# Editing a nanobody against a Flavobacterium T9SS protein

The target is a T9SS type A sorting domain-containing protein from Flavobacterium.

Target sequence: IATKLDGTLITTCPLTLSPTVEEEYIKIAPNPVRSNGDFQLITNVNSSRLQNARIELYTITGNMLININTSQNTVDLKAPMVEGIYVVKMTLTNGKYFTKNLLVKN

Starting nanobody, numbered sequentially along its chain: QVQLQESGGGLVQAGGSLRLSCAGSGRSFSNSIMAWFRQAPGKEREFVSSITEDGEGTVYRDSVKGRFTIARDNAANAVYLQMNSLKPEDTAVYYCAARDLHTLRAYWGQGTQVTVSS

Computed backbone of the complex, before any changes:
Amino acid sequence: IATKLDGTLITTCPLTLSPTVEEEYIKIAPNPVRSNGDFQLITNVNSSRLQNARIELYTITGNMLININTSQNTVDLKAPMVEGIYVVKMTLTNGKYFTKNLLVKN
Amino acid sequence: QVQLQESGGGLVQAGGSLRLSCAGSGRSFSNSIMAWFRQAPGKEREFVSSITEDGEGTVYRDSVKGRFTIARDNAANAVYLQMNSLKPEDTAVYYCAARDLHTLRAYWGQGTQVTVSS
Repeated sequence: IATKLDGTLITTCPLTLSPTVEEEYIKIAPNPVRSNGDFQLITNVNSSRLQNARIELYTITGNMLININTSQNTVDLKAPMVEGIYVVKMTLTNGKYFTKNLLVKN
Repeated sequence: QVQLQESGGGLVQAGGSLRLSCAGSGRSFSNSIMAWFRQAPGKEREFVSSITEDGEGTVYRDSVKGRFTIARDNAANAVYLQMNSLKPEDTAVYYCAARDLHTLRAYWGQGTQVTVSS
């Protein structure tokens, strides 16, 4: 019988399917960002899986400019001074990682 | 594994135009940020322009803004640099570079010479 009369038929037919598990992501805002501007890295990863996640920022040639750890879903960061396109990488402790480009332009 | 080959360089008079092409091999081209760099004799290699993997974002060094246009064609595995209003100071070997967002590897072409005579 349905729990608490909420009417949910979670054991019902495939058409109601189990809750959709949102694909984990990162996003960057604003993007583009001005030189030395503030931007945020935002993720929907569950906070329990973010304990000591690593955030890295690379130039297109592979030089690492940022290397920090976080346990937060929103992280405040500062853009490089030099205009260009950069790669933002977030790595979870289990090794799963995400990348996005960051455009720095005035 | 992935190779980039530039073409389209040559000798051109000041005020003229050239179009550089960079052909990529491999399936990872559409997942890569692409860039052009250049190196004049005795100088360090310098950034010229870059374009996002989907072509939606572009960045230019200040000295080429308004004169150079970067574009990409992912179906053709190619990136282009249209160079207009060329100046003698644009003389350099131009290099195509890629950074694959999935593997994080960087790749470089062998370069193409651009010479702008006064």

All structures and binding outcomes here are computed predictions, not measurements.

## Valine 59 to tryptophan, alanine 106 to isoleucine

The binder's Val59, in CDR2, rests on target Glu83, Gly84 and Ile85, while its Ala106, in CDR3, grazes target Ile60. Do these edits make the association less stable?

Result: Yes, it is predicted to be far less stable, so the starting design stays. No reliable pose emerges; perhaps the added bulk does not fit.

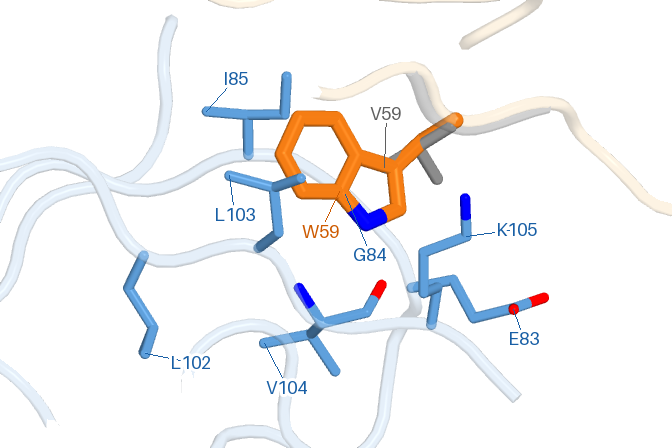
Valine 59 to tryptophan, overlaid on the earlier pose near target Glu83 and Ile85, with the old side chain gray, the new orange and target residues blue. Here and below, any dashes link polar atoms that lie close in one sampled model; some don't hold up in repeat predictions, and the text doesn't count them.

## Glutamate 53 to glutamine

In CDR2, Glu53 hydrogen-bonds to target Asn101. Would a neutral amide make the binder better?

Result: Probably, yes: predicted binding improves, and this candidate becomes the running best. Gln53 keeps the bond, and binder Leu101 and Leu104 gain contact with target Thr99. The bond apparently needs no charge.

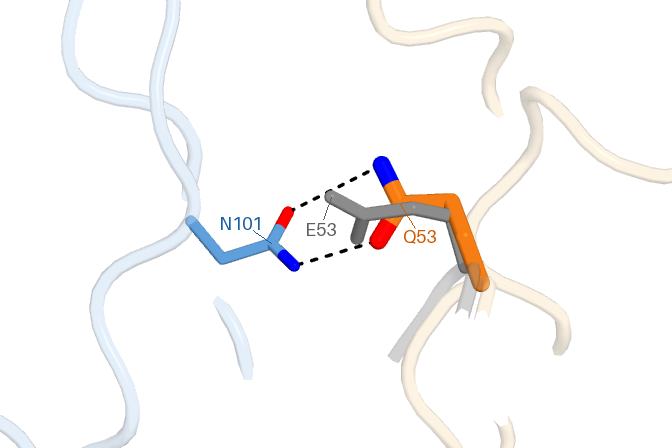
Glutamate 53 to glutamine, beside target Asn101.

## Threonine 52 to isoleucine

Thr52, also in CDR2, lies against target Leu103. Is this edit something we would regret ordering?

Result: Not really; predicted binding is about the same, and the edit is not kept. Ile52 meets target Ile85 and Asn101 instead, while binder Arg99 loses target Val87, plausibly an even trade.

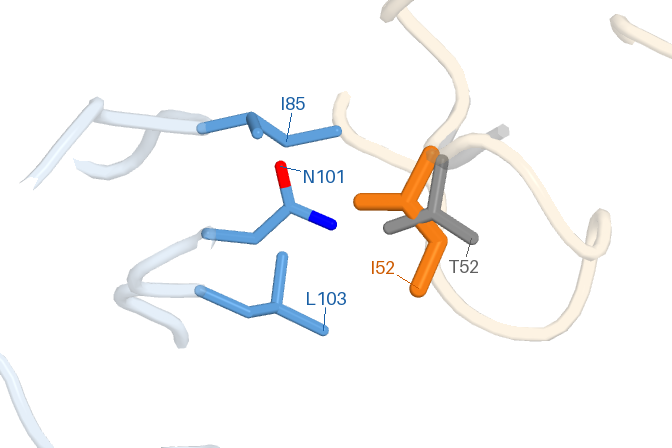
Threonine 52 to isoleucine, with target Ile85, Asn101 and Leu103.

## Threonine 58 to valine, valine 59 to isoleucine, leucine 101 to glutamine

In CDR2, Thr58 makes a backbone hydrogen bond to target Lys105, and Val59 covers target Glu83 through Ile85. CDR3's Leu101 touches target Val87, Thr99 and Lys100. Could you assess whether this makes a better or a worse binder?

Result: A worse binder, as modelled. The bond to target Lys105 goes, Ile59 shifts to target Pro32, Leu103 and Lys105, and Gln101 keeps only a backbone bond to target Thr99. Binder Lys65 loses its salt bridge to target Glu83, suggesting this side has slipped.

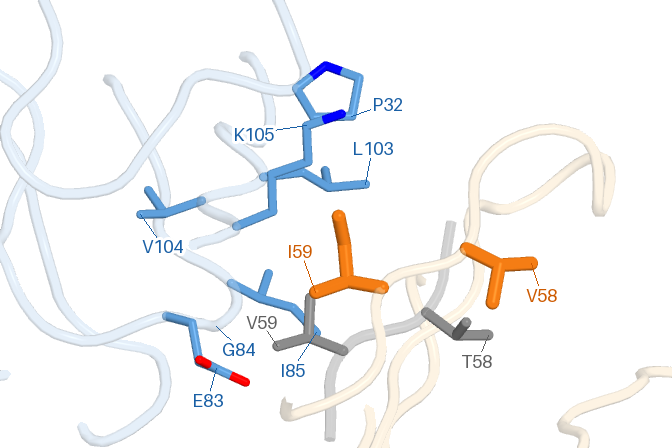
Valine 59 to isoleucine and threonine 58 to valine, near target Pro32, Glu83 and Lys105.

## Isoleucine 33 to methionine

CDR1's Ile33 nestles against target Ile60, Ile85 and Asn101. Would methionine strengthen the grip?

Result: No, the predicted grip is far weaker, with no dependable pose. This lone edit suggests that the mostly hydrophobic patch prefers a compact, branched side chain to a longer, flexible one.

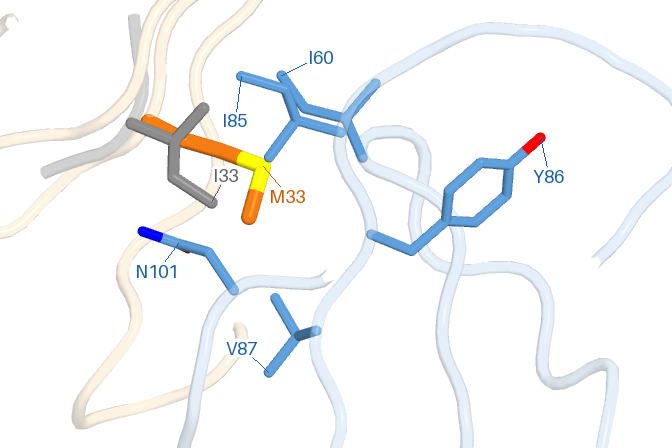
Isoleucine 33 to methionine, among target Ile60, Ile85 and Asn101.

## Arginine 99 to leucine, threonine 103 to leucine

In CDR3, Arg99 touches target Ile60 and Val87 and hydrogen-bonds to the target backbone at Ile60 and Thr61. Binder Thr103 brushes target Tyr97. Is it true, as a colleague might think, that this candidate binds more poorly than the running best?

Result: No, it is predicted to bind more strongly, and both edits carry forward. Binder Leu99 touches only target Ile60, and binder Leu103 has no lasting contact. The gain may be indirect: binder Val59, Leu104 and Ala106 now reach target Lys105, Tyr58 and Thr61, respectively.

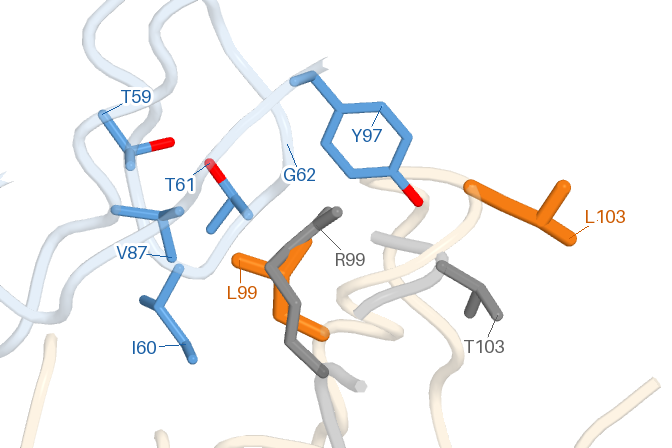
Arginine 99 to leucine and threonine 103 to leucine, with target Ile60, Val87 and Tyr97.

## Threonine 58 to valine, leucine 99 to isoleucine, leucine 101 to histidine

Binder Thr58 bonds to target Lys105, while binder Leu99 and Leu101 lean on target Ile60 and Val87, respectively. Do these edits destabilize the association?

Result: Yes, computed stability falls sharply. Ile99 and His101 keep those contacts, and His101 adds a hydrogen bond to target Thr99. However, Val58 loses the backbone bond and contacts with target Lys89 and Thr61 disappear, which may outweigh that addition.

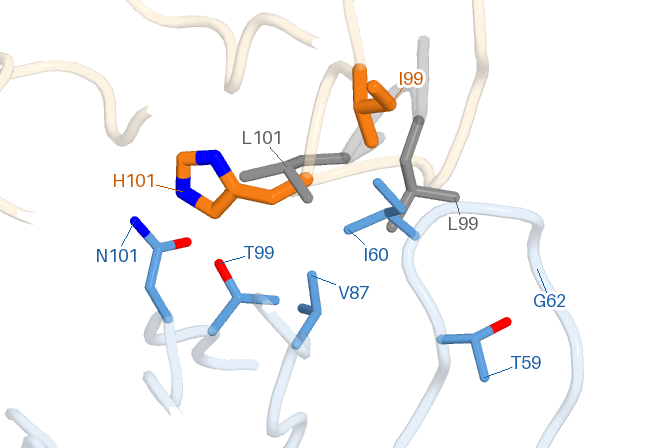
Leucine 101 to histidine and leucine 99 to isoleucine, near target Ile60, Val87 and Thr99.

## Threonine 58 to leucine, leucine 104 to threonine

Binder Thr58 holds target Lys105, and CDR3's Leu104 spans target Tyr58, Val87 and Lys89. Would these edits make the binder better?

Result: Probably not; it looks far worse in the prediction. Leu58 makes no steady contact, and Thr104 retains only target Tyr58. Both the missing bond and the reduced hydrophobic coverage could contribute.

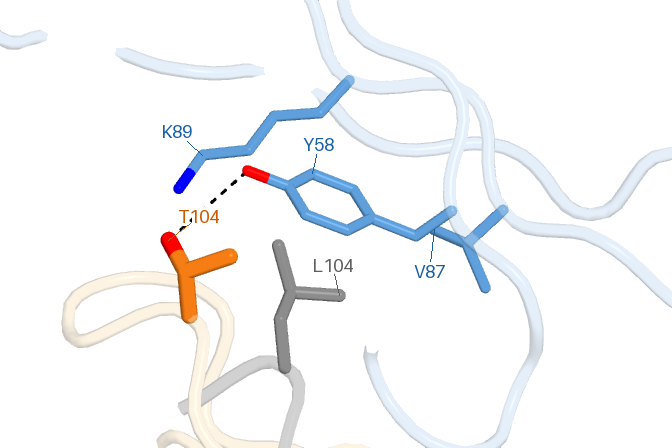
Leucine 104 to threonine, beside target Tyr58, Val87 and Lys89.

## Leucine 99 to tyrosine, leucine 104 to lysine, alanine 106 to aspartate

Within CDR3, Leu99 meets target Ile60, Leu104 covers target Tyr58, Val87 and Lys89, and Ala106 touches target Thr61. Would we regret ordering this candidate?

Result: Probably; predicted binding gets much worse, and no trustworthy pose remains. Burying two new charges, one near target Lys89, may be costly, though no edit is isolated.

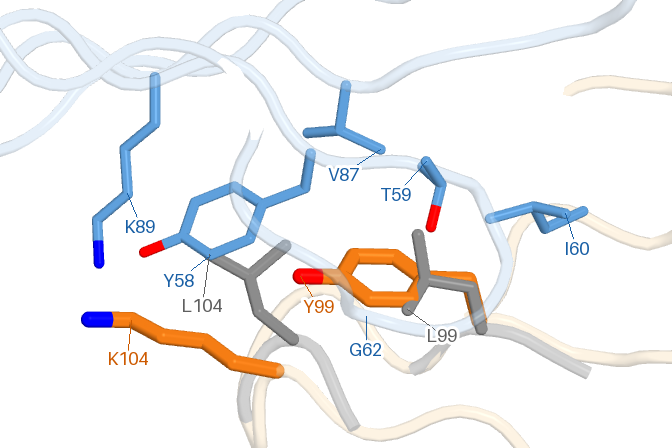
Leucine 99 to tyrosine and leucine 104 to lysine, with target Tyr58, Ile60 and Lys89.

## Isoleucine 51 to proline, valine 59 to leucine

In CDR2, Ile51 skims target Ile85, while Val59 contacts target Glu83 through Ile85, Leu103 and Lys105. Would you judge this a better or a worse binder?

Result: A far worse binder, by prediction, without a convincing pose. Proline may distort the backbone, and leucine may fit poorly in valine's place.

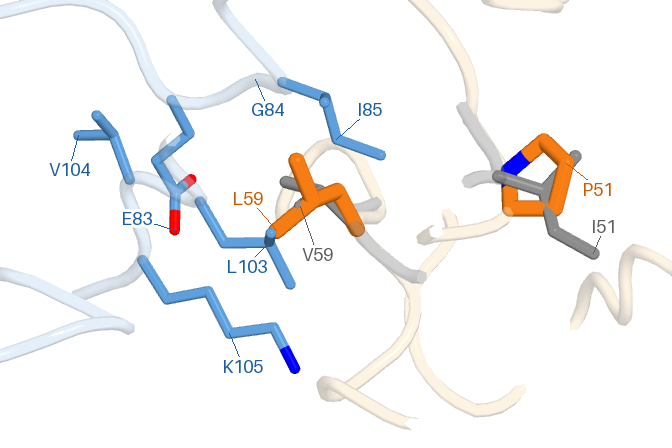
Valine 59 to leucine and isoleucine 51 to proline, overlaid on the earlier pose near target Ile85 and Lys105.

## Serine 50 to tryptophan

CDR2's Ser50 sits against target Ile85. Would a large aromatic ring strengthen the grip?

Result: No, it greatly weakens the modelled grip. The binder cannot be placed with confidence, probably because this position has too little room for the ring.

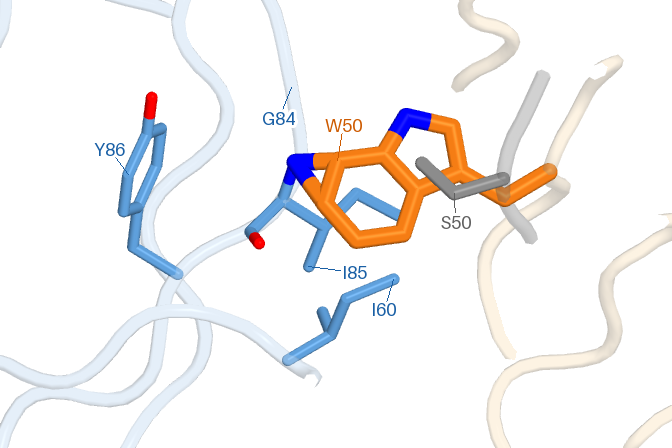
Serine 50 to tryptophan, near target Ile60 and Ile85.

## Serine 50 to asparagine, isoleucine 51 to methionine, glycine 57 to phenylalanine

These CDR2 residues gather around target Ile85: Ser50 rests on it, while Ile51 and Gly57 hardly reach it. Is it true that this candidate binds more poorly than the running best?

Result: Yes, predicted binding is much poorer. Asn50 adds target Ile60, Phe57 reaches target Asn31, Ile85 and Leu103, and Met51 makes no steady contact. But binder Ile33 loses target Ile85 and binder Thr58 its backbone bond, so the new bulk may displace existing anchors.

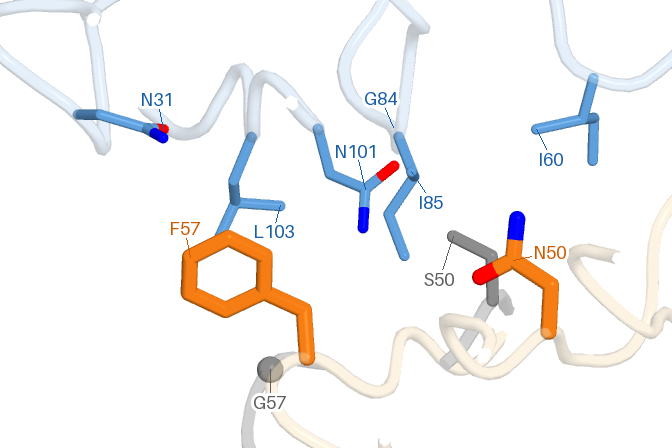
Glycine 57 to phenylalanine and serine 50 to asparagine, with target Asn31, Ile60 and Ile85.

## Glutamine 53 to glutamate, leucine 99 to tyrosine, leucine 104 to methionine

On the binder, Gln53 bonds to target Asn101, Leu99 touches target Ile60, and Leu104 spans target Tyr58, Val87 and Lys89. Do these edits make the association less stable?

Result: No, it is predicted to be more stable, and this becomes the running best. Glu53 keeps the bond, Tyr99 covers target Ile60 and Val87, and Met104 holds only target Tyr58. Binder Ile33 regains target Asn101, and binder Asp62 adds a backbone bond to target Glu83. The ring's broader reach may help, but the edits share the credit.

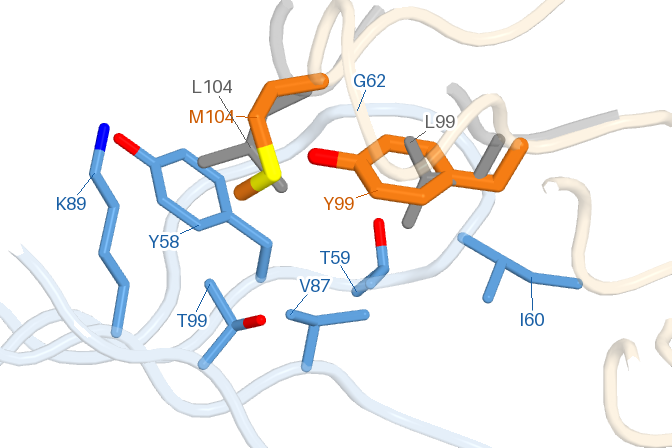
Leucine 99 to tyrosine and leucine 104 to methionine, beside target Tyr58, Ile60 and Val87.

## Glycine 57 to leucine, tyrosine 99 to leucine, alanine 106 to serine

The binder's Gly57 grazes target Ile85 and Leu103, its Tyr99 covers target Ile60 and Val87, and its Ala106 meets target Thr61. Would these edits improve it?

Result: Probably not; modelled binding looks worse. Ser106 adds a hydrogen bond to target Thr61's backbone, but Leu57 only brushes target Ile85 and Leu99 misses target Val87. Binder Ile33 also loses target Ile85 and Asn101, so looser packing is a likely cause.

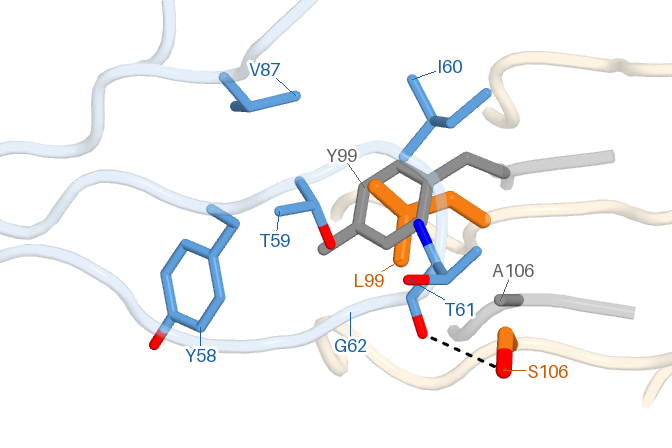
Tyrosine 99 to leucine and alanine 106 to serine, near target Ile60, Thr61 and Val87.

## Threonine 58 to aspartate, valine 59 to isoleucine, alanine 106 to valine

On the binder, Thr58 bonds to target Lys105, Val59 contacts target Glu83 through Ile85, Leu103 and Lys105, and Ala106 touches target Thr61. Is this an order we would regret?

Result: Probably; expected binding gets worse. Asp58 adds a salt bridge to target Lys105 and Val106 keeps its contact, but Ile59 loses target Leu103. In the framework, Phe37 leaves target Ile60 and Phe47 leaves target Glu83 and Gly84, perhaps costing more than the bridge returns.

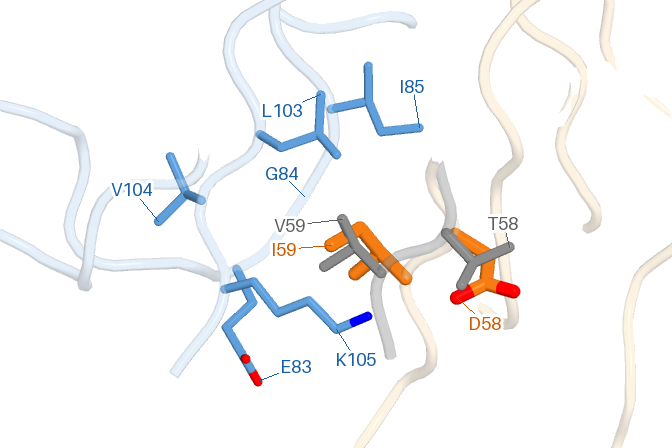
Valine 59 to isoleucine and threonine 58 to aspartate, with target Glu83, Leu103 and Lys105.

## Glycine 57 to leucine, leucine 103 to threonine

Binder Gly57 skims target Ile85 and Leu103, while the binder's own Leu103 has no lasting contact. What is your assessment: a better or a worse binder?

Result: A much worse binder, as computed. Leu57 reaches target Leu103, Thr103 stays unengaged, and binder Tyr99 gains target Tyr58 and Gly62. Yet binder Ile33 loses target Asn101 and binder Phe47 loses target Glu83 and Gly84, suggesting a less favorable seating.

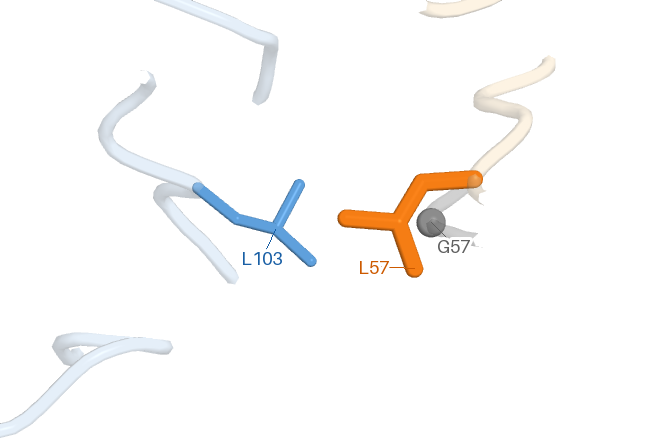
Glycine 57 to leucine, beside target Leu103.

## Glycine 57 to leucine, tyrosine 99 to leucine

Binder Gly57 lightly meets target Ile85 and Leu103, and binder Tyr99 lies across target Ile60 and Val87. Would two leucines strengthen the grip?

Result: No, the predicted grip weakens. Leu57 scarcely reaches target Ile85, Leu99 loses target Val87, and binder Ile33 again loses target Ile85 and Asn101. New contacts from binder His102 and Met104 apparently cannot compensate. The pair is thus unfavorable even without serine at position 106.

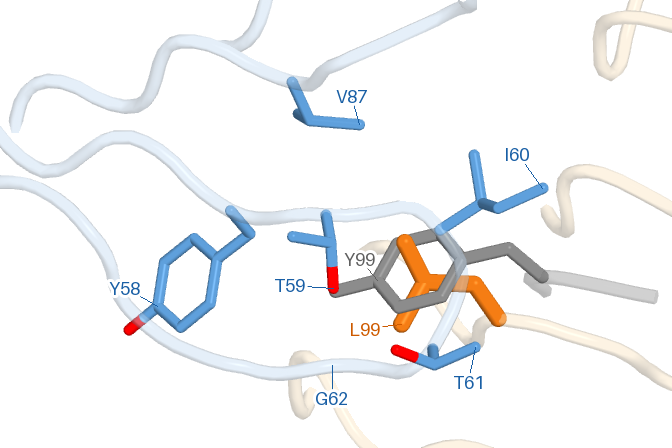
Tyrosine 99 to leucine, near target Ile60 and Val87.

## What does this target want from a binder?

The overall best is the candidate that introduces Tyr99 with Met104, and it is predicted to bind far better than the start. Its net edits are arginine 99 to tyrosine, threonine 103 to leucine and leucine 104 to methionine.

Final sequence: QVQLQESGGGLVQAGGSLRLSCAGSGRSFSNSIMAWFRQAPGKEREFVSSITEDGEGTVYRDSVKGRFTIARDNAANAVYLQMNSLKPEDTAVYYCAAYDLHLMRAYWGQGTQVTVSS

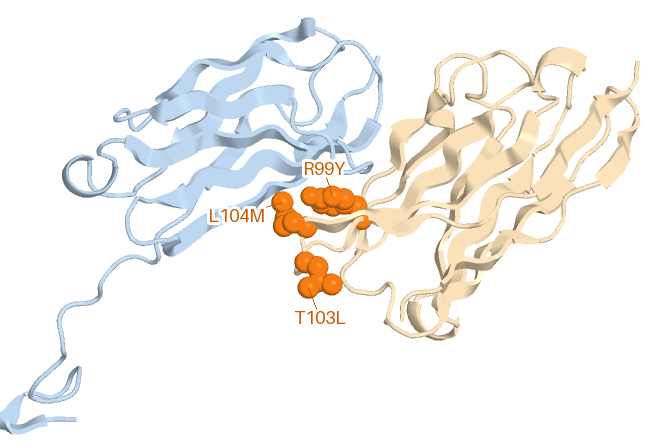
The whole final complex, with the target pale blue, the binder pale orange and side chains that differ from the start as orange spheres.

The predictions favor close hydrophobic packing over target Ile60, Ile85 and Val87, supplied by the binder's branched Ile33, compact Val59, aromatic Tyr99 and aliphatic Leu101. They also favor a nonpolar residue at binder position 104 against target Tyr58, and small residues at binder positions 50, 57 and 106. Framework Phe37, Phe47 and Trp108 extend the packing.

Around that core, the favored designs keep polar links: glutamate or glutamine at binder position 53 to target Asn101, binder Thr58's backbone bond to target Lys105, and, in the final design, binder Lys65's salt bridge to target Glu83.

The predictions most clearly disfavor methionine at binder position 33 and tryptophan at 50. Replacing Thr58, enlarging Gly57 or Val59, placing proline at 51 and charging 104 and 106 also look unfavorable, though each is seen only alongside other edits. A new contact seems to help little when established packing is lost with it.